# An antibody Fv against a glycine-rich patch of early nodulin-like protein 16

How do you grip a surface that offers so few side chains? This site on early nodulin-like protein 16, from Arabidopsis thaliana, centers on a glycine-rich loop running into a short helix, bordered by asparagines, prolines and tyrosines. Much of what it presents is polar, and a binder has to compensate for the water it strips from those groups.

Target sequence: KRWTVGDNKFWNPNINYTIWAQDKHFYLDDWLYFVYERNQYNVIEVNETNYISCNPNNPIANWSRGAGRDLVHLNVTRHYYLISGNGGGCYGGMKLAVLVEKPPPPPAAAPNKN

Starting Fv, heavy and light variable domains: VH: QVQLQESGPGLVKPSETLSLTCTVSGFSISNYGLHWVRQAPGKGLEWLGVIFFGGQTYYNTPFTSRLTISVDTSKNQFSLKLSSVTAADTAVYYCARGVGGYADHWGQGTLVTVSS VL: EIVLTQSPDFQSVTPKEKVTITCRASQSVTNSLHWYQQKPDQSPKLLIKHASTLVSGIPSRFSGSGSGTDFTLTINSLEAEDAATYYCQQDRSVPFTFGQGTKLEIK

Here is the predicted structure of the unmutated complex.
Amino acid sequence: KRWTVGDNKFWNPNINYTIWAQDKHFYLDDWLYFVYERNQYNVIEVNETNYISCNPNNPIANWSRGAGRDLVHLNVTRHYYLISGNGGGCYGGMKLAVLVEKPPPPPAAAPNKN
Amino acid sequence: QVQLQESGPGLVKPSETLSLTCTVSGFSISNYGLHWVRQAPGKGLEWLGVIFFGGQTYYNTPFTSRLTISVDTSKNQFSLKLSSVTAADTAVYYCARGVGGYADHWGQGTLVTVSS
Amino acid sequence: EIVLTQSPDFQSVTPKEKVTITCRASQSVTNSLHWYQQKPDQSPKLLIKHASTLVSGIPSRFSGSGSGTDFTLTINSLEAEDAATYYCQQDRSVPFTFGQGTKLEIK
């Protein structure tokens, strides 16, 4: 599953990404897709302390590749904390916390009759 | 049209609390960072602090014990309180709308003089 | 705290000249550096955001460049109305800080 972060508002300041995320479930091997103006912002993964404080130093990972269209692979069942470390974006709301879960098992097939 | 307007007393006595209100129009106050910046006469700009949507505040280090920034979304207003003022707090005070930590719209400014 | 140091503090300039103002950060701010113009008795006005992005409605004679610690604001052909004080400002980290300002006057 690939999620476009922010839907048609994409990765921009002054958008509440907690609201965007709160009605969604993120499963192992899903992808987050970030679309933004390449020279203004970025996508970095930080720990919870630095997510809260908007501290971009010593990130867990830098997911930006330079094109303003970045993919984050959710390959571990844990919290991921993603911010823009550039352009003051995190202070403008460019921060996202997701909890990655195991996918639920498929529903049991109903028996056929008739 | 985005507009911000400062209001409050222009004269405050030493040791008292400076209190200012910024009234905004043309945008939803809940979607932006809301900043206070001041400028002493003949001096440069000094960032005081910001209140962010959700109520989180960040204050400049010299002001952490004296400064409170708050918001009243029902009135489309945000405010500044600076306690225990001295003559060194005499300045023009600006409110500003932030895109992140930079400000794209500013109020006209209001001079506050701290004097006996 | 990130200190921004502008150069020069003051410059007397002739119309039509190219003017360059610099801003040096005490540590990297990446592109989280913005420029403001403040004319006498007026509020500051945002000119350049993210080091080099010209704000809508600002004349194209203004441009910004730089990244990391060294930044430049350029006015390609100065006009009389550009006499003002110019400030750089960073929002890489709190507390947000301004440079000390550069005053331009017309000769």

None of these binders has been made or assayed; the structures and binding effects are all computed. Numbering is sequential along each chain and follows no antibody scheme. Each design is built on the best one so far, which I call the reference, and compared with it.

## CDR-L3 and CDR-H2 on either side of the glycine-rich stretch

We begin with heavy-chain F53P + light-chain D91N. The phenylalanine, in CDR-H2, rests on target N16, and the aspartate, in CDR-L3, on target G88. I'd call the pair a predicted loser for binding. The proline moves to target N14, and the asparagine hydrogen-bonds to the backbone of target G87 and G88, but heavy-chain Y32 and V99 let go of target N14 and P13. Those losses may outweigh the new bonds, though I can't assign the cost to either mutation.

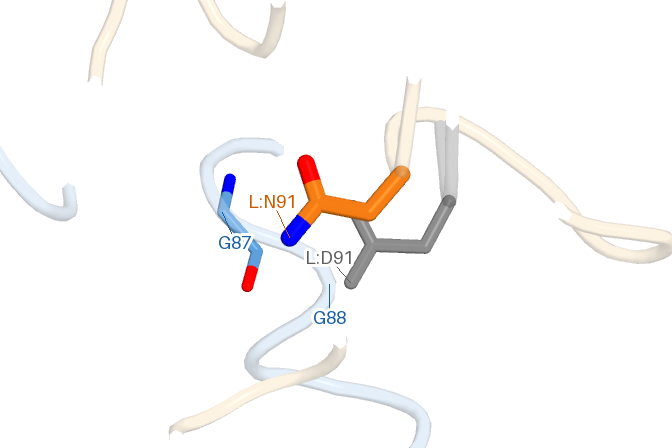
Light-chain D91N beside target G87 and G88, with the old side chain gray, the new one orange and target residues blue. Each close-up shows one of several predicted models, with close polar atoms joined by dashes; the text follows the consensus of the predictions, so the two can differ.

Light-chain D91H changes only the aspartate that lies against target G88. With the reference as the baseline, it lowers predicted affinity sharply. The histidine merely grazes target G88 and Y91, and heavy-chain V99 again leaves target P13. I suspect the ring fits poorly so close to the target backbone, though the lost charge could also matter.

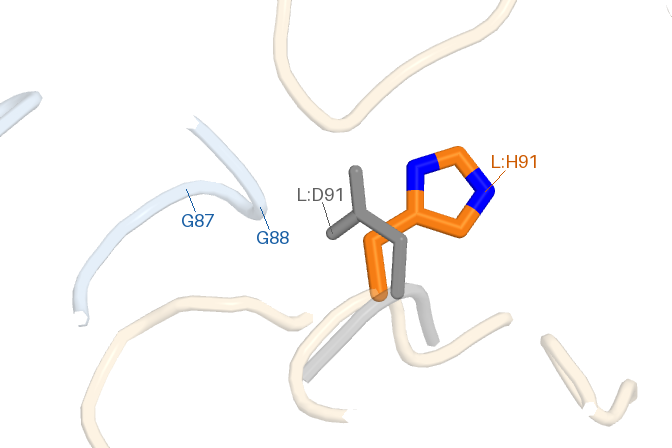
Light-chain D91H with target G87 and G88.

Light-chain S93T adds a methyl group to a CDR-L3 serine that just brushes target Y91. Its modelled influence on binding is neutral, so the serine stays. The threonine reaches target P56, while contacts elsewhere come and go in what looks like an even trade.

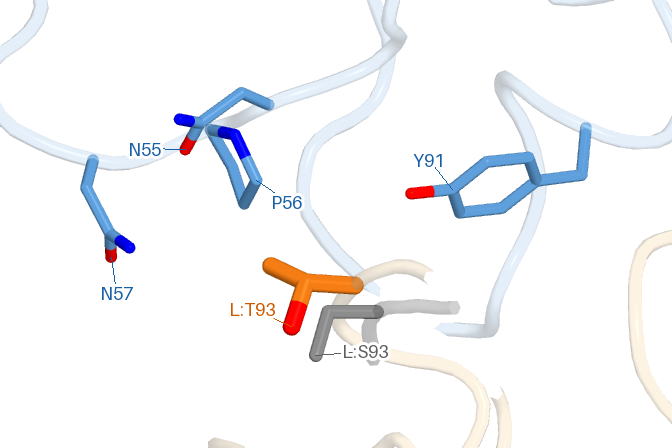
Light-chain S93T among target N55, P56, N57 and Y91.

Next door, light-chain R92K replaces an arginine that leans on target P56 and hydrogen-bonds to the backbone of target G85. The model estimates slightly diminished binding. Lysine keeps the charge and the hydrogen bond but loses the proline contact, which suggests that arginine's broader surface does some useful packing.

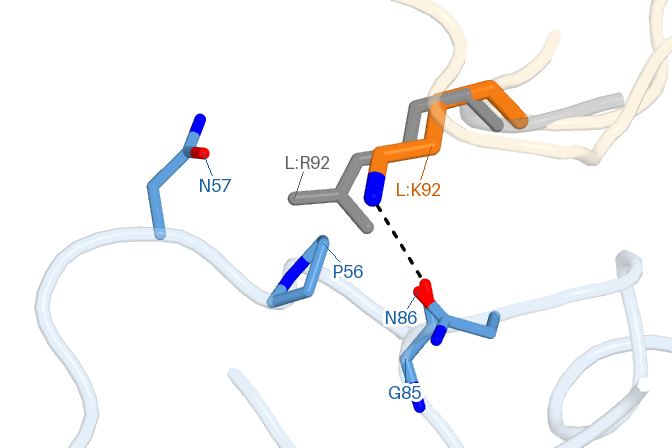
Light-chain R92K with target P56, N57, G85 and N86.

Heavy-chain F53L puts an aliphatic side chain in place of the ring on target N16. Incorporating it is not expected to alter affinity, and it is not kept. Leucine settles on target N14, which gains hydrogen bonds from the backbone of heavy-chain G33 and G98 but loses its contact with heavy-chain Y32. The rearrangements appear to cancel.

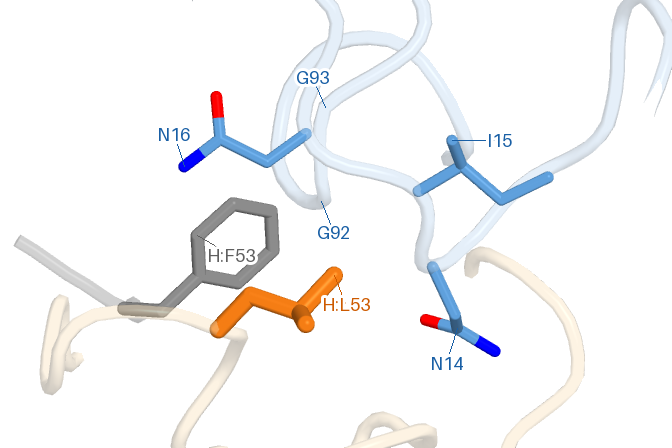
Heavy-chain F53L near target N14, I15, N16, G92 and G93.

In heavy-chain Q56E + light-chain V94K, the old glutamine hardly reaches target I52, while the valine holds target Y91 through packing and a hydrogen bond from its own backbone. This design is predicted to bind about as tightly as the reference, which stays unchanged. The glutamate remains peripheral, and the lysine still lies along target Y91 while bonding to the backbone of target S53. Its methylenes probably stand in for the valine.

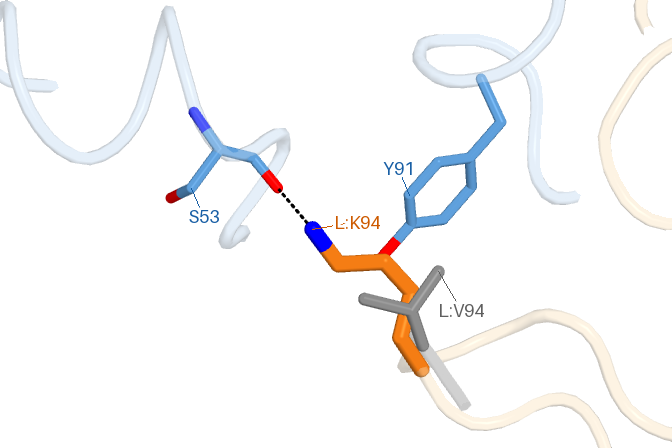
Light-chain V94K with target S53 and Y91.

## Around target Y91

Heavy-chain F52S removes a CDR-H2 ring that presses on target Y91 and G92. I'd call this one a predicted winner, and it becomes the reference. The serine scarcely meets target Y91, but heavy-chain Y58 gains a hydrogen bond to the backbone of target I52. The contacts alone explain little; perhaps the rigid ring keeps the neighboring residues from seating well.

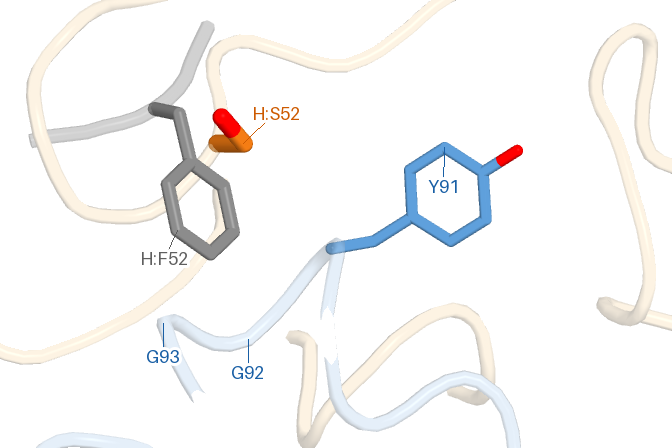
Heavy-chain F52S facing target Y91, G92 and G93.

Light-chain S93G strips the side chain from the serine at the edge of target Y91. Against the new reference, computed affinity stays at baseline, and the serine is retained. Glycine makes the same glancing contact, and light-chain D91 slips off target G88. Since threonine is also tolerated, this side chain seems to contribute little.

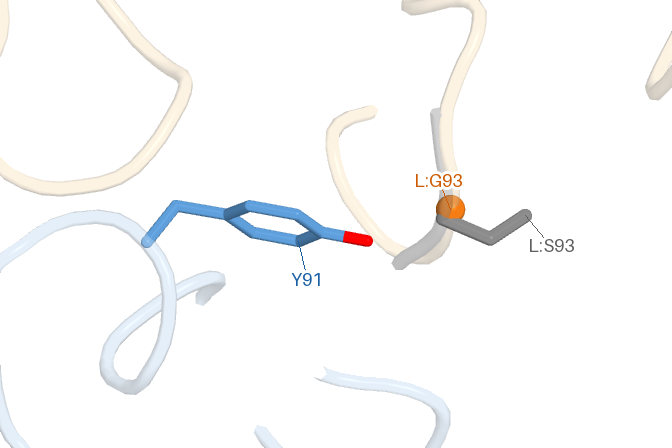
Light-chain S93G beside target Y91.

Heavy-chain G98D places a carboxylate in CDR-H3, where the glycine only skims target N14. The mutation is predicted to disfavor binding. Aspartate makes faint contact with target N14 and G92 and finds no hydrogen bond on the target. Bonds form elsewhere, but heavy-chain Y58 and V99 lose target I52 and P13. A likely cost is partly burying a charge without a partner.

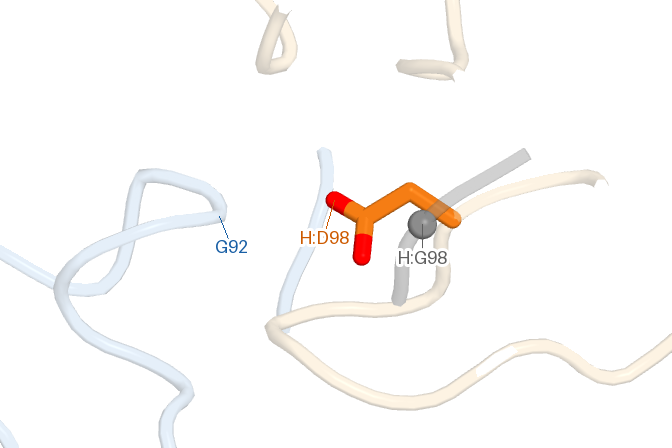
Heavy-chain G98D near target G92.

## The target's G85–G89 stretch and its neighbors

Light-chain R92I puts a branched hydrocarbon where arginine spans target P56 and the G85 backbone. The model estimates that binding is diminished. Isoleucine keeps the proline contact but cannot make the side-chain hydrogen bond, and light-chain T30 and N31 lose their bonds to target N86 and G87, although others appear. Packing alone seems insufficient at this position.

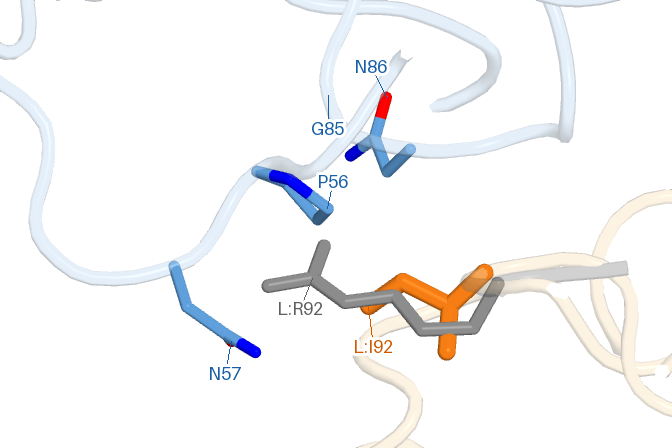
Light-chain R92I with target P56, N57, G85 and N86.

Heavy-chain G100D alters a CDR-H3 glycine in light contact with target G88, Y91 and G92. Incorporating it is expected to reduce affinity. The aspartate looks well engaged, bonding to target Y41 and lying against G87, G88 and G89. Yet heavy-chain V99 loses target P13, light-chain T30 loses its bond to target N86, and light-chain H50 no longer packs against target Q40. I read this as a charged group wedged into a tight space at its neighbors' expense.

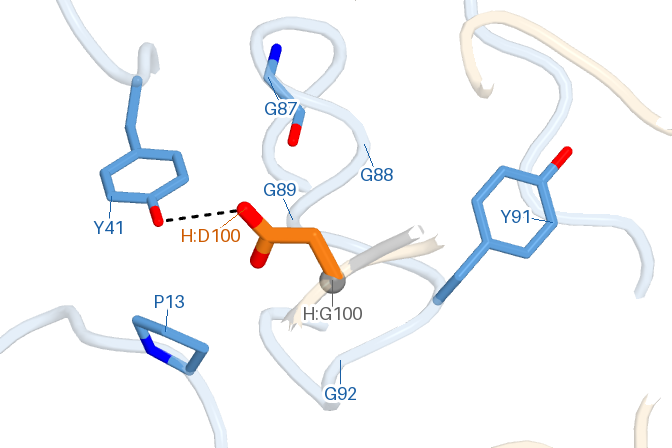
Heavy-chain G100D among target P13, Y41, G87, G88, G89, Y91 and G92.

Heavy-chain Y32L + light-chain H50K changes CDR-H1 and CDR-L2 together. The tyrosine sits on target N14, and the histidine nestles among target Q40, Y41 and G87, bonding to Q40 and the G87 backbone. By prediction, this design should bind about as well as the reference, and neither mutation is carried forward. Leucine nearly loses target N14, while lysine bonds to target Q40 and Y41 and stays against G87. One polar network may replace another, though opposing effects could hide in the pair.

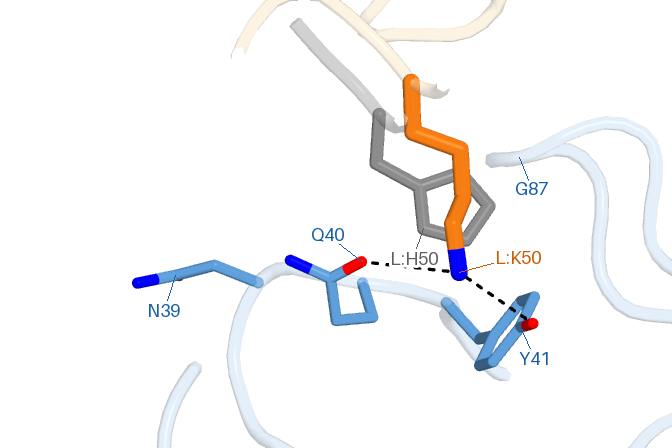
Light-chain H50K with target N39, Q40, Y41 and G87.

Light-chain T53S trims a CDR-L2 threonine on the fringe of target Q40. I'd call it neutral for predicted binding, and the reference stands. Serine is just as marginal and no other contact shifts, so the methyl group seems dispensable.

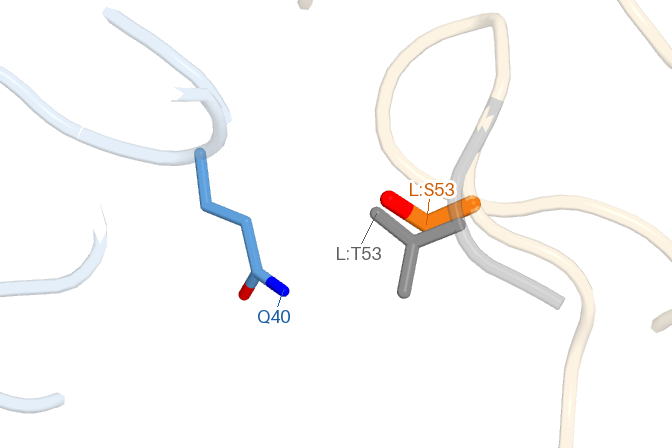
Light-chain T53S beside target Q40.

## The target's Y91 backbone and the P56 edge

Heavy-chain S52M + G98N enlarges two small residues that lie just within reach of target Y91 and N14, respectively. Together they slightly favor binding in the model, and this design becomes the reference. Methionine packs against target Y91, and asparagine hydrogen-bonds to that residue's backbone. A flexible chain may fit where the original phenylalanine is awkward, and an amide can donate a bond that aspartate cannot. Neither mutation is tried alone, so the credit belongs to the pair.

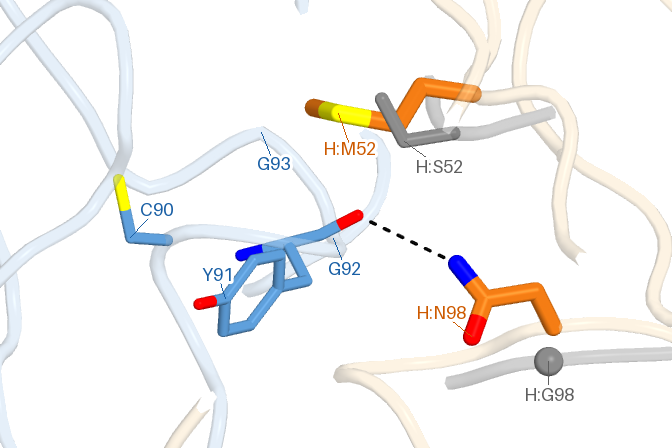
Heavy-chain S52M + G98N around target C90, Y91, G92 and G93.

Light-chain R92Y exchanges the arginine on target P56 and G85 for a phenol. Relative to the reference, predicted affinity is unchanged, so arginine remains. Tyrosine covers target P56 and hydrogen-bonds to N57 instead of G85. Apparently the positive charge is optional if packing and a hydrogen bond both survive.

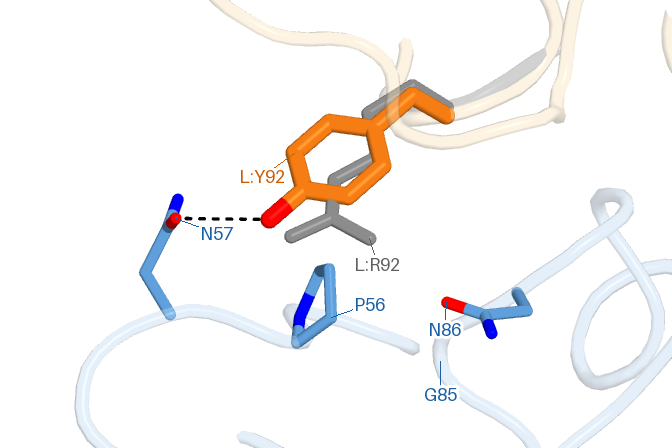
Light-chain R92Y with target P56, N57, G85 and N86.

Light-chain R92W brings a larger ring to the same arginine's place over target P56 and G85. The model estimates no change in binding, and the mutation is not adopted. Tryptophan spreads across target P56, N57 and G85 and bonds to N57. It seems to meet the same two needs, with no net return on its extra surface.

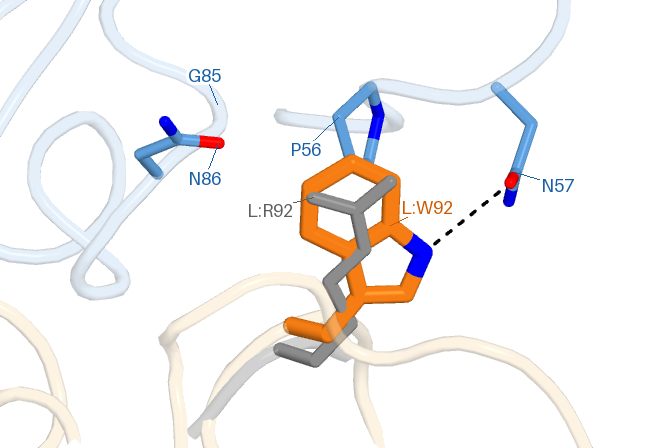
Light-chain R92W with target P56, N57, G85 and N86.

## The aromatic residues of CDR-H2

In heavy-chain I29V + F53L, the CDR-H1 isoleucine has no lasting contact with the target, while the phenylalanine in this reference covers target N14, I15, N16 and G93. The design is predicted to bind less tightly than the reference. Valine also stays out of the interface, and leucine keeps only target N14 and I15. Heavy-chain F53L is neutral in the starting background, so either the ring matters more now that it covers more, or the valine has an indirect cost.

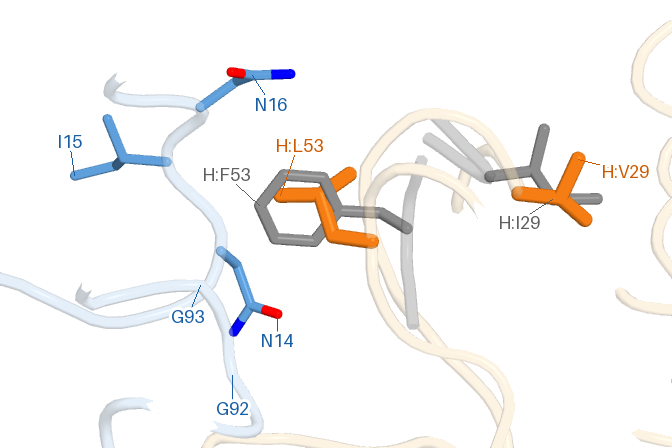
Heavy-chain I29V + F53L, shown with target N14, I15, N16, G92 and G93.

Heavy-chain Y58F removes the hydroxyl from a tyrosine that bonds to the backbone of target I52 and rests against target Y91. I'd call it a winner for predicted binding, and it becomes the reference. The ring keeps target Y91 and adds S53, while the backbone of heavy-chain N31 gains a bond to target N14. Possibly the hydroxyl's bond does not repay its desolvation, and the ring sits better without it.

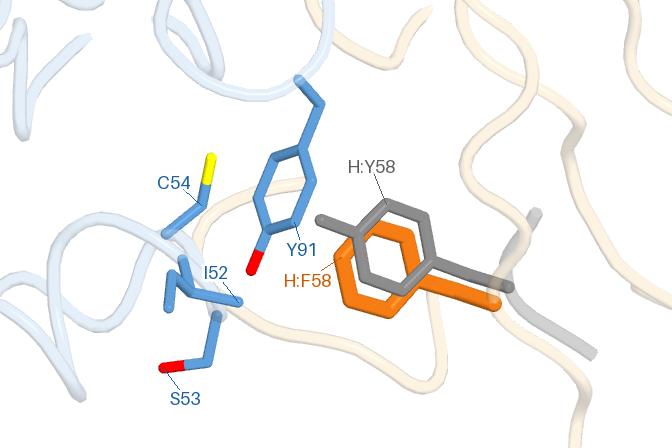
Heavy-chain Y58F with target I52, S53, C54 and Y91.

## The whole interface

The best design overall carries heavy-chain F52M + Y58F + G98N relative to the start, with the light chain unchanged. It is predicted to bind far better than the starting Fv, and its interface is modelled with confidence.

Its sequence: VH: QVQLQESGPGLVKPSETLSLTCTVSGFSISNYGLHWVRQAPGKGLEWLGVIMFGGQTFYNTPFTSRLTISVDTSKNQFSLKLSSVTAADTAVYYCARNVGGYADHWGQGTLVTVSS VL: EIVLTQSPDFQSVTPKEKVTITCRASQSVTNSLHWYQQKPDQSPKLLIKHASTLVSGIPSRFSGSGSGTDFTLTINSLEAEDAATYYCQQDRSVPFTFGQGTKLEIK

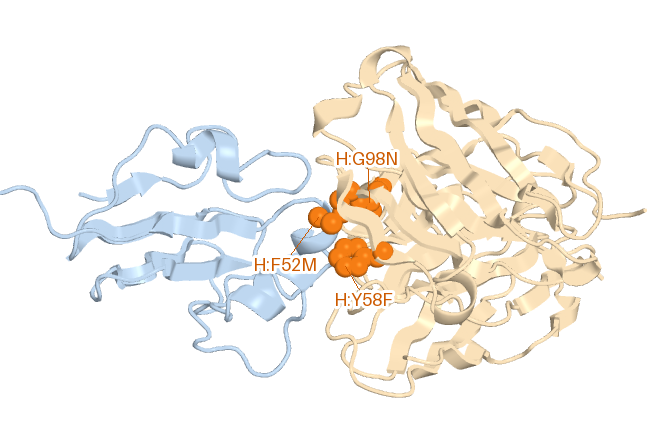
The whole complex, with the target pale blue, the binder pale orange and the side chains that differ from the start as orange spheres.

The predictions favor a nonpolar collar around target Y91, formed by heavy-chain M52 and F58 with light-chain V94 and F96. Heavy-chain 52 does better small or flexible than as phenylalanine, and heavy-chain 58 prefers a ring without the hydroxyl. A neutral amide at heavy-chain 98, tried only alongside the methionine, reaches the target Y91 backbone. On the flank, heavy-chain Y32, F53 and V99 cover target P13 through N16, and phenylalanine is the safest choice at heavy-chain 53.

Along the glycine-rich loop and target Q40, the favored design uses polar residues, light-chain T30, N31, S32 and H50, with many of their hydrogen bonds going to the target backbone. Light-chain 92 does best with a side chain that both covers target P56 and donates a hydrogen bond, as arginine, tyrosine and tryptophan do. Light-chain 53 and 93 tolerate the small substitutions tried.

The predictions argue against aspartate at heavy-chain 98 or 100 and, most strongly, against histidine at light-chain 91. I would keep heavy-chain G100 and light-chain D91, where the binder runs close to the target's glycines and added contacts do not translate into better predicted binding.